# Tuning an antibody against an OriC-binding nucleoid-associated protein

The target is the OriC-binding nucleoid-associated protein from Erwiniaceae.

Target sequence (residues written without a prefix): MTVHDYLLKFRKVSSLDSLERLFDHLNYSLTDEQDIINMYRAADHRRAELVSGGRLFDLGQVPKSVWHYVV

Starting antibody Fv (heavy chain H: and light chain L:, each numbered sequentially): VH: EVQLVESGGGLVQPGGSLRLSCSASGFTFSSSLMHWVRQVPGKGLVWISFTRSPGSLTAYADSVRGRFIISRDNAKNTLYLEMNNLRGEDTAVYYCARDIRGRFDWGQGTLVTVSS VL: DIQLTQSPDSLAVSLGERATINCKSSQSLDDSFFGHSKLNWYQQRPGQPPRLLIHWALIRASGVPDRFSGSGFGTDFTLTITSLQAEDVAIYYCQQATFRRSTFGQGTKLEIK

This is the structural model for those sequences.
Amino acid sequence: MTVHDYLLKFRKVSSLDSLERLFDHLNYSLTDEQDIINMYRAADHRRAELVSGGRLFDLGQVPKSVWHYVV
Amino acid sequence: EVQLVESGGGLVQPGGSLRLSCSASGFTFSSSLMHWVRQVPGKGLVWISFTRSPGSLTAYADSVRGRFIISRDNAKNTLYLEMNNLRGEDTAVYYCARDIRGRFDWGQGTLVTVSS
Amino acid sequence: DIQLTQSPDSLAVSLGERATINCKSSQSLDDSFFGHSKLNWYQQRPGQPPRLLIHWALIRASGVPDRFSGSGFGTDFTLTITSLQAEDVAIYYCQQATFRRSTFGQGTKLEIK
């Protein structure tokens, strides 16, 4: 699955708590290294969206200032 | 609170074997990426190995591949490092680390000394 | 593997002055999908495990004083300590954290002049 495919999965949840539960599930269940990398990238992107009040960004378009709020 | 407690370090002869344990609490261990990192006294940090949860990837630094075996017991929240055919160069403090999106939470370390 | 080279290996800086530590990577640590670099900085005081200072090249970890800052992108990164304090005597390490395999710089020892 691509980064975008995982981002669509993560966009189905609306809170950091539910995001981290879905992330933990995928992190436990995935075995393919490229799928894991793509999933991690999508999760970070979604964390940035959620700390921005749920604002959606295209991949690669998260403002640098937003990353200061991703813990 | 996150706690990582390493144990099993000690004095061992060259060619010997030793198994380190890392007891984890305060987080969901079964889904966590875990690492071993060592530090020769007075020297820098050197990554050794990592493991993912069950069905999982493992990897090793070249200096330990074939001699060290990382494993985990998710039911006991414990990470292991089985060290075989130990050499003087393996003398170090061994740290267990939890990986949080590339950032490490560290245990206190356990000293392994390989000496005649 | 990605090699990290720190410079200098050691430095001595007067209290209240600025210390600058560099880390150079053999490969870019930038992620093309995001605006951050997969490089972290740690402080290790004698007899203690490492402590995270900066993550993703730029972002101070919780509880880290404002006098610590990170900068850089690509292959060239800098840790800056302004208004140096006595408690800042430590060894500083950069870490690359791409794709769950990790490597560390050789360390930079900071002392009070």
């Amino acid at each position: 699955m691509t980064v975008h495919d995982y981002l669509l999965k993560f966009r189905k949840v609306s809170s950091l708590d539910s995001l981290e539960r879905l992330f933990d599930h995928l992190n436990y269940s995935l075995t393919d290294e490229q799928d894991i990398i793509n999933m991690y990238r999508a999760a970070d992107h979604r964390r940035a969206e959620l700390v921005s009040g749920g604002r959606l960004f295209d991949l690669g378009q998260v403002p640098k200032s937003v990353w200061h709020y991703v813990v | 609170e996150v706690q990582l407690v390493e144990s099993g370090g000690g004095l061992v002869q060259p060619g010997g074997s030793l198994r380190l344990s890392c007891s984890a609490s305060g987080f969901t261990f079964s889904s966590s990426l875990m690492h071993w990192v060592r530090q020769v006294p007075g020297k820098g940090l050197v990554w050794i190995s990592f493991t993912r949860s069950p069905g999982s990837l493992t990897a090793y630094a070249d200096s330990v591949r074939g001699r060290f075996i990382i494993s985990r017991d998710n039911a006991k929240n414990t990470l292991y490092l089985e060290m075989n055919n130990l050499r003087g160069e393996d003398t170090a403090v061994y740290y267990c680390a939890r990986d949080i999106r590339g950032r490490f939470d560290w245990g206190q370390g356990t000293l392994v000394t390989v000496s005649s | 593997d990605i090699q990290l080279t720190q410079s200098p290996d050691s430095l001595a800086v007067s209290l209240g002055e600025r210390a600058t530590i560099n880390c150079k990577s053999s490969q870019s640590l930038d992620d093309s999908f995001f605006g951050h670099s997969k490089l972290n900085w740690y402080q290790q005081r004698p007899g203690q495990p490492p402590r995270l200072l900066i993550h993703w090249a730029l972002i101070r970890a919780s509880g880290v004083p404002d006098r610590f800052s990170g900068s850089g992108f690509g292959t060239d990164f800098t840790l800056t300590i302004t208004s140096l304090q006595a408690e800042d005597v430590a060894i500083y390490y950069c870490q690359q954290a791409t794709f769950r395999r990790s490597t560390f710089g050789q360390g930079t020892k900071l002392e009070i002049k």

All structures and binding effects here are computed rather than measured, and they could be mistaken.

## 1. L:H36L

L:H36, in CDR-L1, rests against the target's W67. Does swapping it for leucine reduce affinity? No, predicted affinity rises sharply, and this becomes the best design so far.

Leucine contacts both W67 and K64, although L:W56 loses its contact with W67. A nonpolar side chain probably suits the tryptophan ring better than polar histidine does.

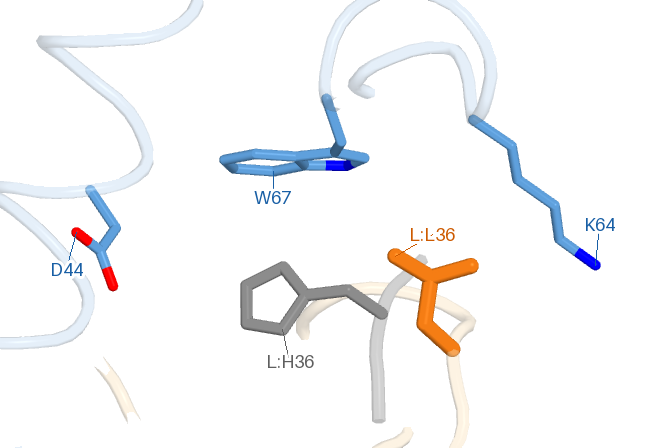
L:H36L, with the old side chain in gray, the new one in orange, and target residues D44, K64 and W67 in blue. These views use one predicted model apiece and draw its polar contacts as dashes; the text goes by what most predictions agree on, which may be fewer bonds.

## 2. H:R52F

In CDR-H2, H:R52 hydrogen-bonds to the N27 side chain and the backbones of N27 and L30, and leans on I36. Does a phenylalanine variant hold on as well? No, its predicted hold is far weaker, so arginine stays.

The variant cannot be placed reliably on the target. A likely cause is that phenylalanine's side chain can supply none of those hydrogen bonds.

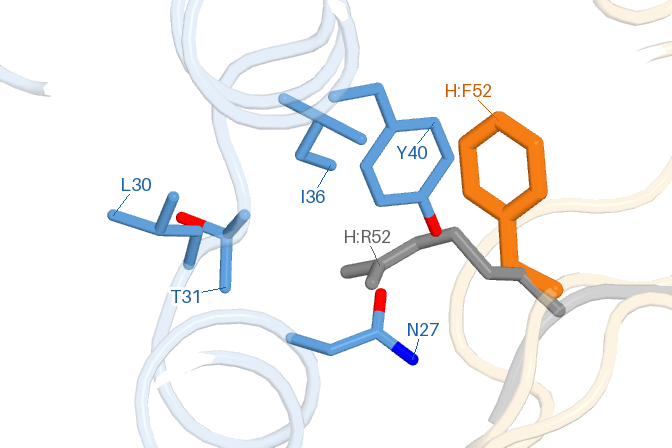
H:R52F overlaid on the earlier design's pose, near target residues N27, L30, I36 and Y40.

## 3. L:F34W

L:F34, in CDR-L1, lies against R41, D44 and W67. If it becomes tryptophan, which way does binding move? Steeply downward, the prediction says, and the swap is dropped.

No dependable binding arrangement emerges. The larger ring may simply be too bulky for this spot.

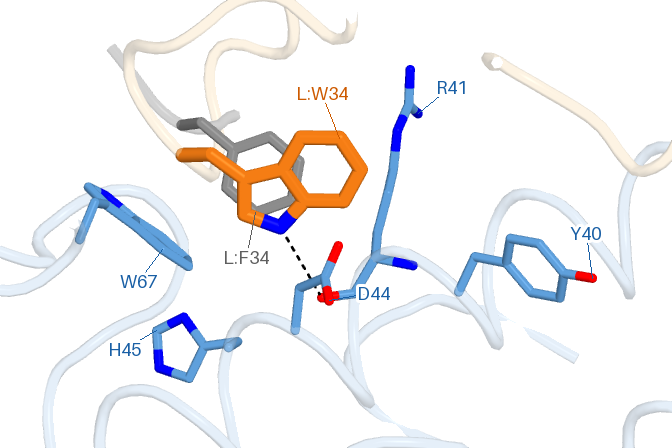
L:F34W beside target residues R41, D44, H45 and W67.

## 4. H:R52Y + L:H55W

This variant replaces the arginine bonded to N27 and L30, plus a framework histidine with no lasting target contact. Would it beat the best design so far? Probably not: it is predicted to fall far short, and neither swap is kept.

Tyrosine hydrogen-bonds to N27 and Y40 but loses the backbone bonds. L:W55 only grazes W67 and V70, while L:W56 gains contact with D44 and W67. The missing backbone bonds could explain both variants at H:52, though the framework swap may share the blame here.

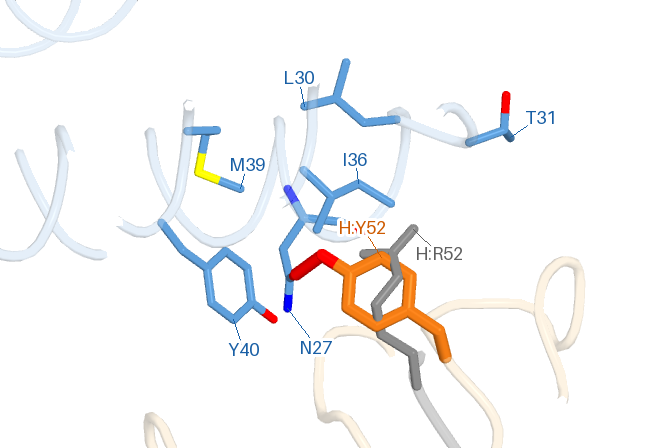
H:R52Y with target residues N27, L30, I36 and Y40.

## 5. H:S53H + L:F34L

H:S53, in CDR-H2, hardly reaches N27 and Y28, while L:F34 sits against R41, D44 and W67. Do histidine and leucine here reduce affinity? No, modelled affinity increases, and both are carried forward.

Histidine settles against Y28 and hydrogen-bonds to its backbone. Leucine keeps phenylalanine's partners and adds H45. Nearby, L:F33 gains a backbone hydrogen bond with G60 but leaves L59, and H:P54 leaves Y28. A closer fit at either site could account for the gain.

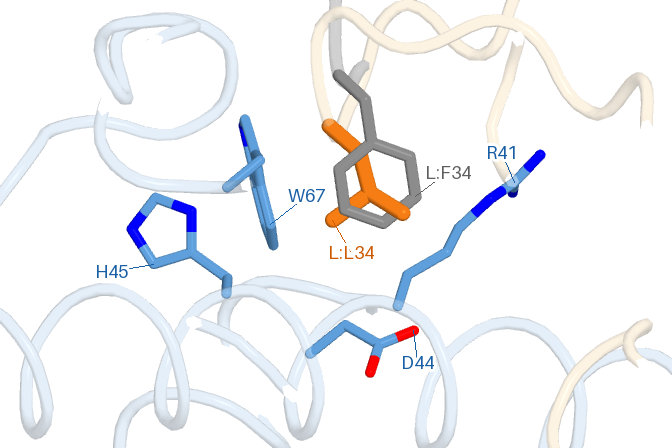
L:F34L among target residues R41, D44, H45 and W67.

## 6. L:L34M

L:L34 now touches R41, D44, H45 and W67. Does a methionine variant grip as well? No, it is predicted to hold on less well, so leucine remains.

Methionine keeps W67 and bonds to it through its own backbone, but loses the other partners. Branched leucine seems to fill this site better than a slender, flexible chain.

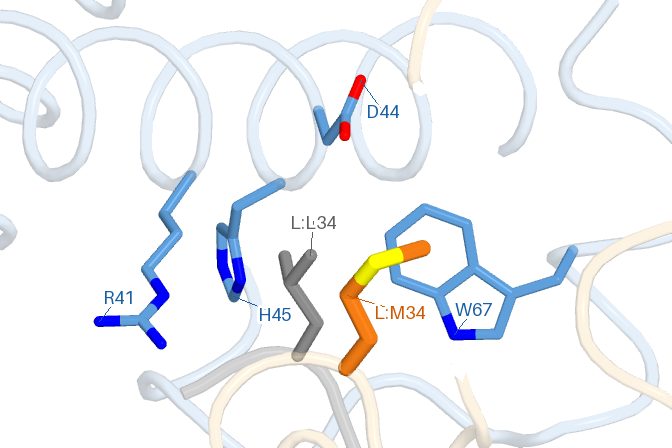
L:L34M with target residues R41, D44, H45 and W67.

## 7. L:L58K

L:L58, in CDR-L2, only brushes K64 and H68. Where would binding go with lysine here? A long way down, according to the prediction, and the swap is discarded.

Lysine makes only glancing contact with K64, and H:H53 gains a hydrogen bond to the N27 backbone. These contacts don't explain so large a drop, though repulsion between the lysines is possible.

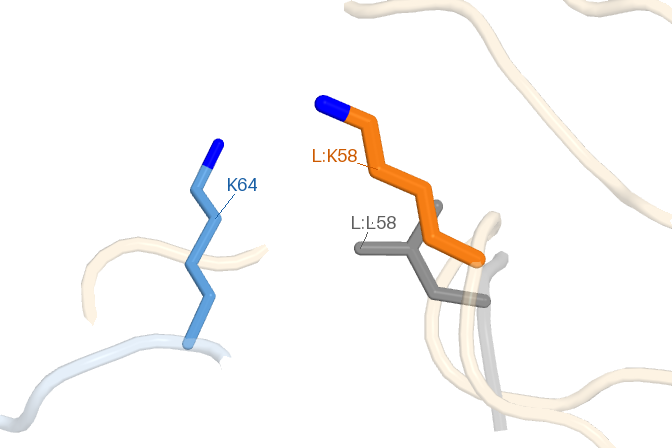
L:L58K near the target's K64.

## 8. L:L34R + L:I59V

L:L34 nestles among R41, D44, H45 and W67, and L:I59, in CDR-L2, meets W67 and H68. Would arginine and valine outdo them? Probably not: computed binding is much weaker, and both are set aside.

Arginine forms a salt bridge with D44 but sits close to the positive R41, which loses its salt bridge with L:D31. Valine keeps H68 but not W67. Charge repulsion and thinner coverage of W67 are both plausible costs.

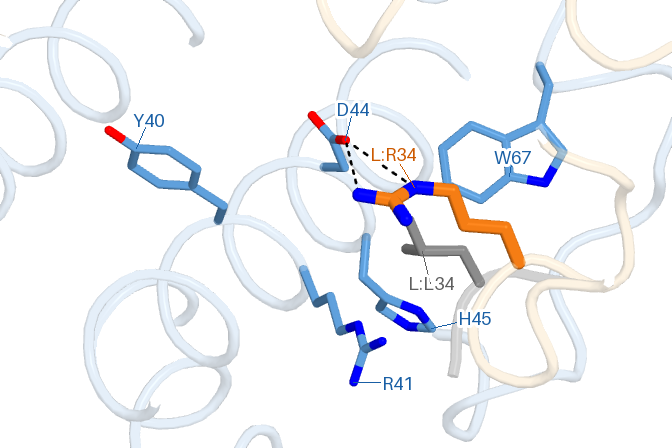
L:L34R amid target residues R41, D44, H45 and W67.

## 9. L:G35H

L:G35, in CDR-L1, is only just in touch with K64. Does histidine here lower affinity? Yes, predicted affinity decreases, so glycine stays.

Histidine lies against G60, and its backbone hydrogen-bonds to K64, so the contacts don't explain the loss. Perhaps the loop relies on backbone angles that glycine adopts more easily.

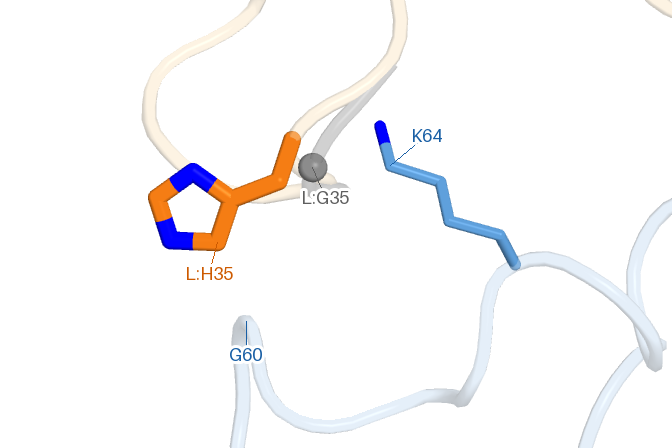
L:G35H next to target residues G60 and K64.

## 10. H:S30Y

H:S30, in CDR-H1, skims Y28. Does the tyrosine variant hold the target as well as before? Yes, about equally well in the prediction, and the best design so far is unchanged.

Tyrosine makes fuller contact with Y28, but that extra surface apparently adds little.

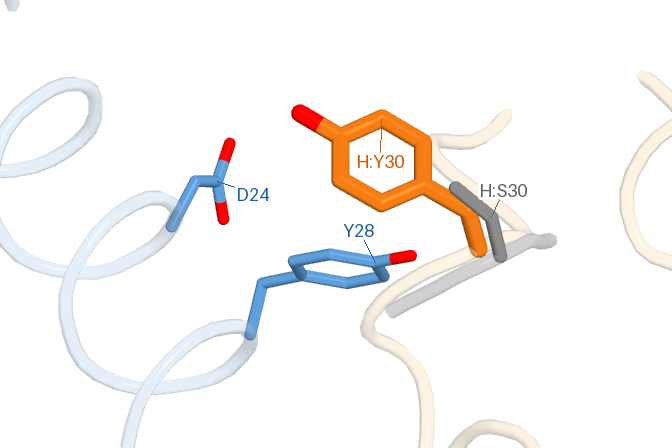
H:S30Y with target residues D24 and Y28.

## 11. H:I100F + L:F33Y

H:I100, in CDR-H3, has no persistent target contact. L:F33, in CDR-L1, rests on V3 and R41 and shares a backbone hydrogen bond with G60. Which way would these swaps move binding? Upward, by prediction, and both join the best design so far.

Tyrosine preserves the old ring's contacts, and H:F100 merely grazes V71. Meanwhile H:R101 trades a salt bridge with D44 for one with E20. The benefit may therefore be indirect, and neither swap can take sole credit.

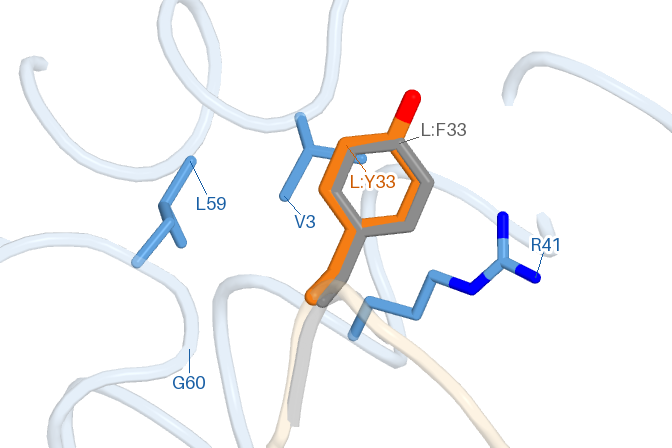
L:F33Y beside target residues V3, R41, L59 and G60.

## 12. L:D31Y + L:R100Y

L:D31, in CDR-L1, forms a salt bridge with R41, as L:R100, in CDR-L3, does with E33. Would tyrosines at both positions beat the best design so far? Probably not: the variant is expected to bind far less well, and it is dropped.

L:Y31 touches R41 and hydrogen-bonds to D44, and L:Y100 hydrogen-bonds to E33. But the salt bridges vanish, and L:Y33 and L:L34 lose contact with R41. Neutral hydrogen bonds seem a poor substitute for one or both charge pairs.

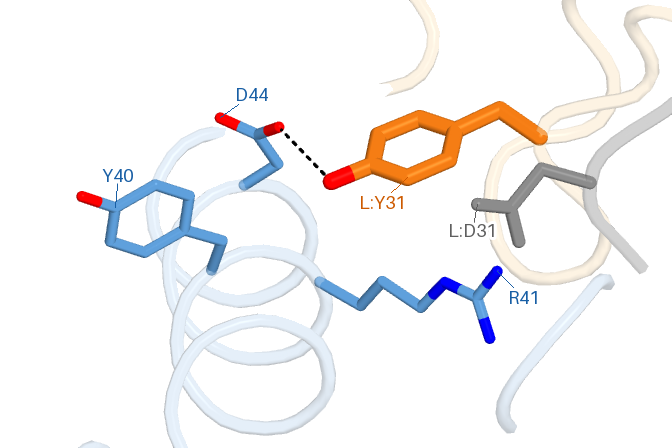
L:D31Y with target residues Y40, R41 and D44.

## 13. L:L36V

L:L36 leans on W67. Does trimming it to valine reduce affinity? No, computed affinity goes up, and valine is kept.

Valine also contacts W67, so its partners alone don't explain the gain. The progression from histidine to leucine to valine suggests a preference for a compact, nonpolar side chain, perhaps because it has less freedom to lose on binding.

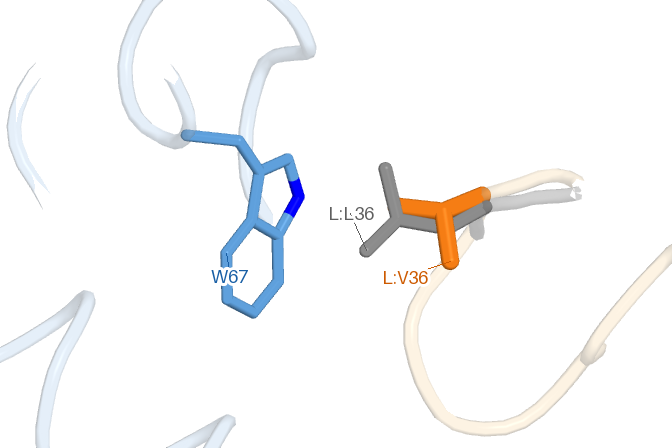
L:L36V against the target's W67.

## 14. H:R103G + L:D31Y

H:R103, in CDR-H3, hydrogen-bonds to the V71 backbone, and L:D31 pairs with R41. Does the antibody hold on as well with glycine and tyrosine? No, its modelled grip is much weaker, and both original residues stay.

The antibody adopts a different pose, with L:Y31 against D24 and H:G103 making no stable contact. The lost interactions may have helped orient it. Both variants containing L:D31Y fare badly, but neither tests that swap alone.

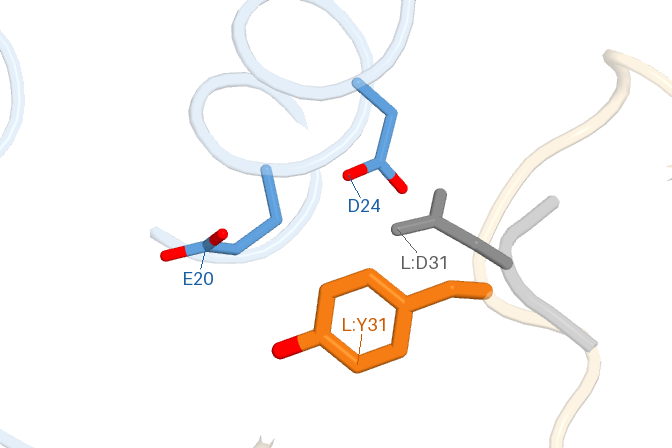
L:D31Y with the old binder overlaid on the new pose, near target residues E20 and D24.

## 15. H:R101Q

H:R101, in CDR-H3, forms a salt bridge with E20 and a hydrogen bond to the V71 backbone, but also lies against the similarly charged R47. Where would neutral glutamine send binding? Sharply downward in the prediction, so arginine is retained.

Glutamine hydrogen-bonds to D44 instead, and H:R103 shifts its bond from V71 to V70. Arginine's reach and charge probably outweigh any repulsion from R47.

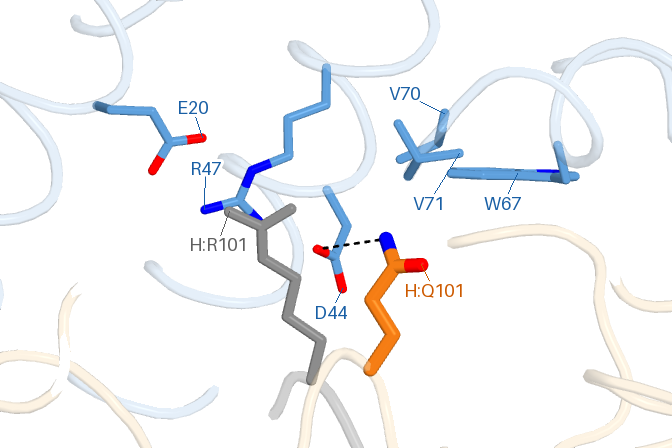
H:R101Q among target residues E20, D44, R47, V70 and V71.

## 16. L:L34P

L:L34 still contacts R41, D44, H45 and W67. Would a proline variant outperform the best design so far? Probably not: predicted binding is far poorer, and leucine stays.

Proline keeps only D44 and W67. The backbone bond between L:Y33 and G60 disappears, as does the bond from H:R103 to V71. Proline's rigid ring may distort the loop while filling less of the site.

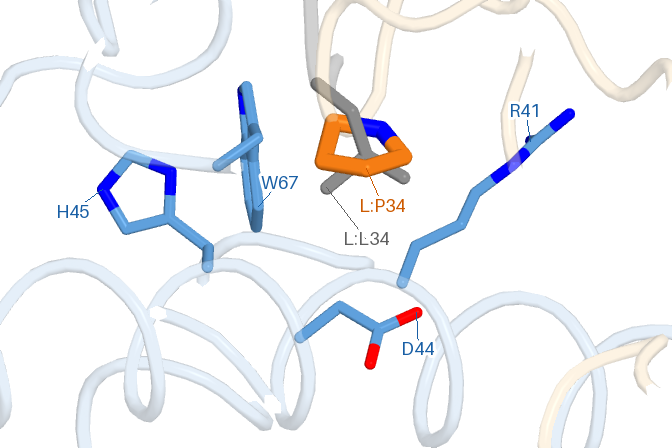
L:L34P beside target residues R41, D44, H45 and W67.

## 17. L:L34M + L:R100H

This variant changes the leucine amid R41, D44, H45 and W67, along with the arginine paired with E33. Does it reduce affinity? Yes, expected affinity falls a great deal, and neither swap is adopted.

Methionine loses H45, and histidine only skims E33 and I36, with no salt bridge. L:L34M alone brings a milder drop in an earlier design, which hints that losing the E33 pairing adds to the cost.

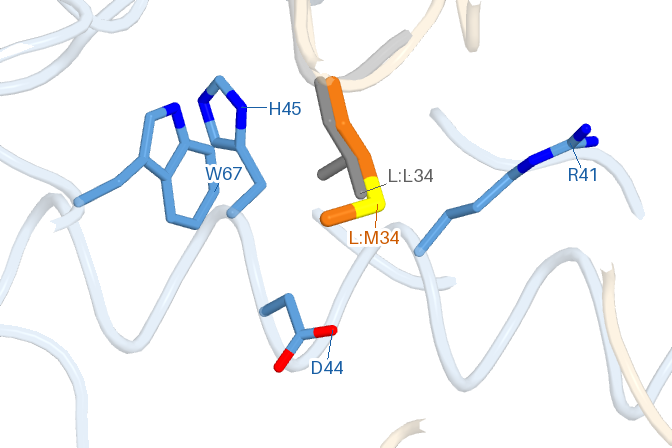
L:L34M surrounded by target residues R41, D44, H45 and W67.

## 18. H:S31Q

H:S31, in CDR-H1, has faint contact with N27. Does the glutamine variant hold on as well as before? Yes, predicted binding is about the same, and the swap is not taken up.

Glutamine hydrogen-bonds to N27 through both side chain and backbone. Those bonds may do little more than replace bonds to water.

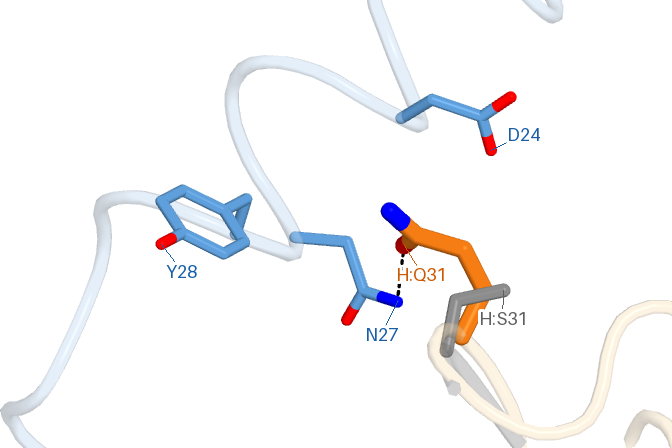
H:S31Q near target residues D24, N27 and Y28.

## What this target wants from a binder

The best design overall: VH: EVQLVESGGGLVQPGGSLRLSCSASGFTFSSSLMHWVRQVPGKGLVWISFTRHPGSLTAYADSVRGRFIISRDNAKNTLYLEMNNLRGEDTAVYYCARDFRGRFDWGQGTLVTVSS VL: DIQLTQSPDSLAVSLGERATINCKSSQSLDDSYLGVSKLNWYQQRPGQPPRLLIHWALIRASGVPDRFSGSGFGTDFTLTITSLQAEDVAIYYCQQATFRRSTFGQGTKLEIK

It differs from the start by H:S53H + H:I100F + L:F33Y + L:F34L + L:H36V. It is predicted to bind far better, and its interface is modelled with confidence.

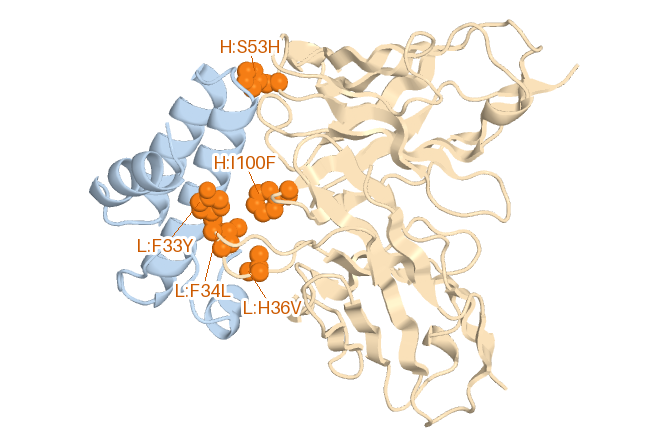
The whole final complex, with the target in pale blue, the binder in pale orange, and side chains that differ from the start as orange spheres.

On the heavy chain, the predictions favor long, positively charged hydrogen-bond donors. H:R52 engages N27, L30 and Y40, while H:R101 reaches E20 and V71, and single swaps support both. They also favor keeping L:D31 opposite R41, L:R100 opposite E33 and H:R103 at V71, though that evidence comes from paired swaps.

On the light chain, modest nonpolar side chains do best at two key spots: leucine at L:34, among R41, D44, H45 and W67, and valine at L:36, against W67. L:W56 and L:I59 also cover W67. Rings complete the modelled interface, with L:Y33 on V3 and R41, L:F99 along the helix from E33 to Y40, and H:H53 on Y28, although none is tested alone.

The predictions argue against aromatics at H:52, breaking the charge pairs, lysine at L:58 and histidine in place of L:G35. At L:34, variants with tryptophan, methionine, arginine or proline all fall behind. Added contacts at H:30 and H:31 bring no clear predicted gain, so the favored approach is to preserve the charged anchors and refine the fit around W67.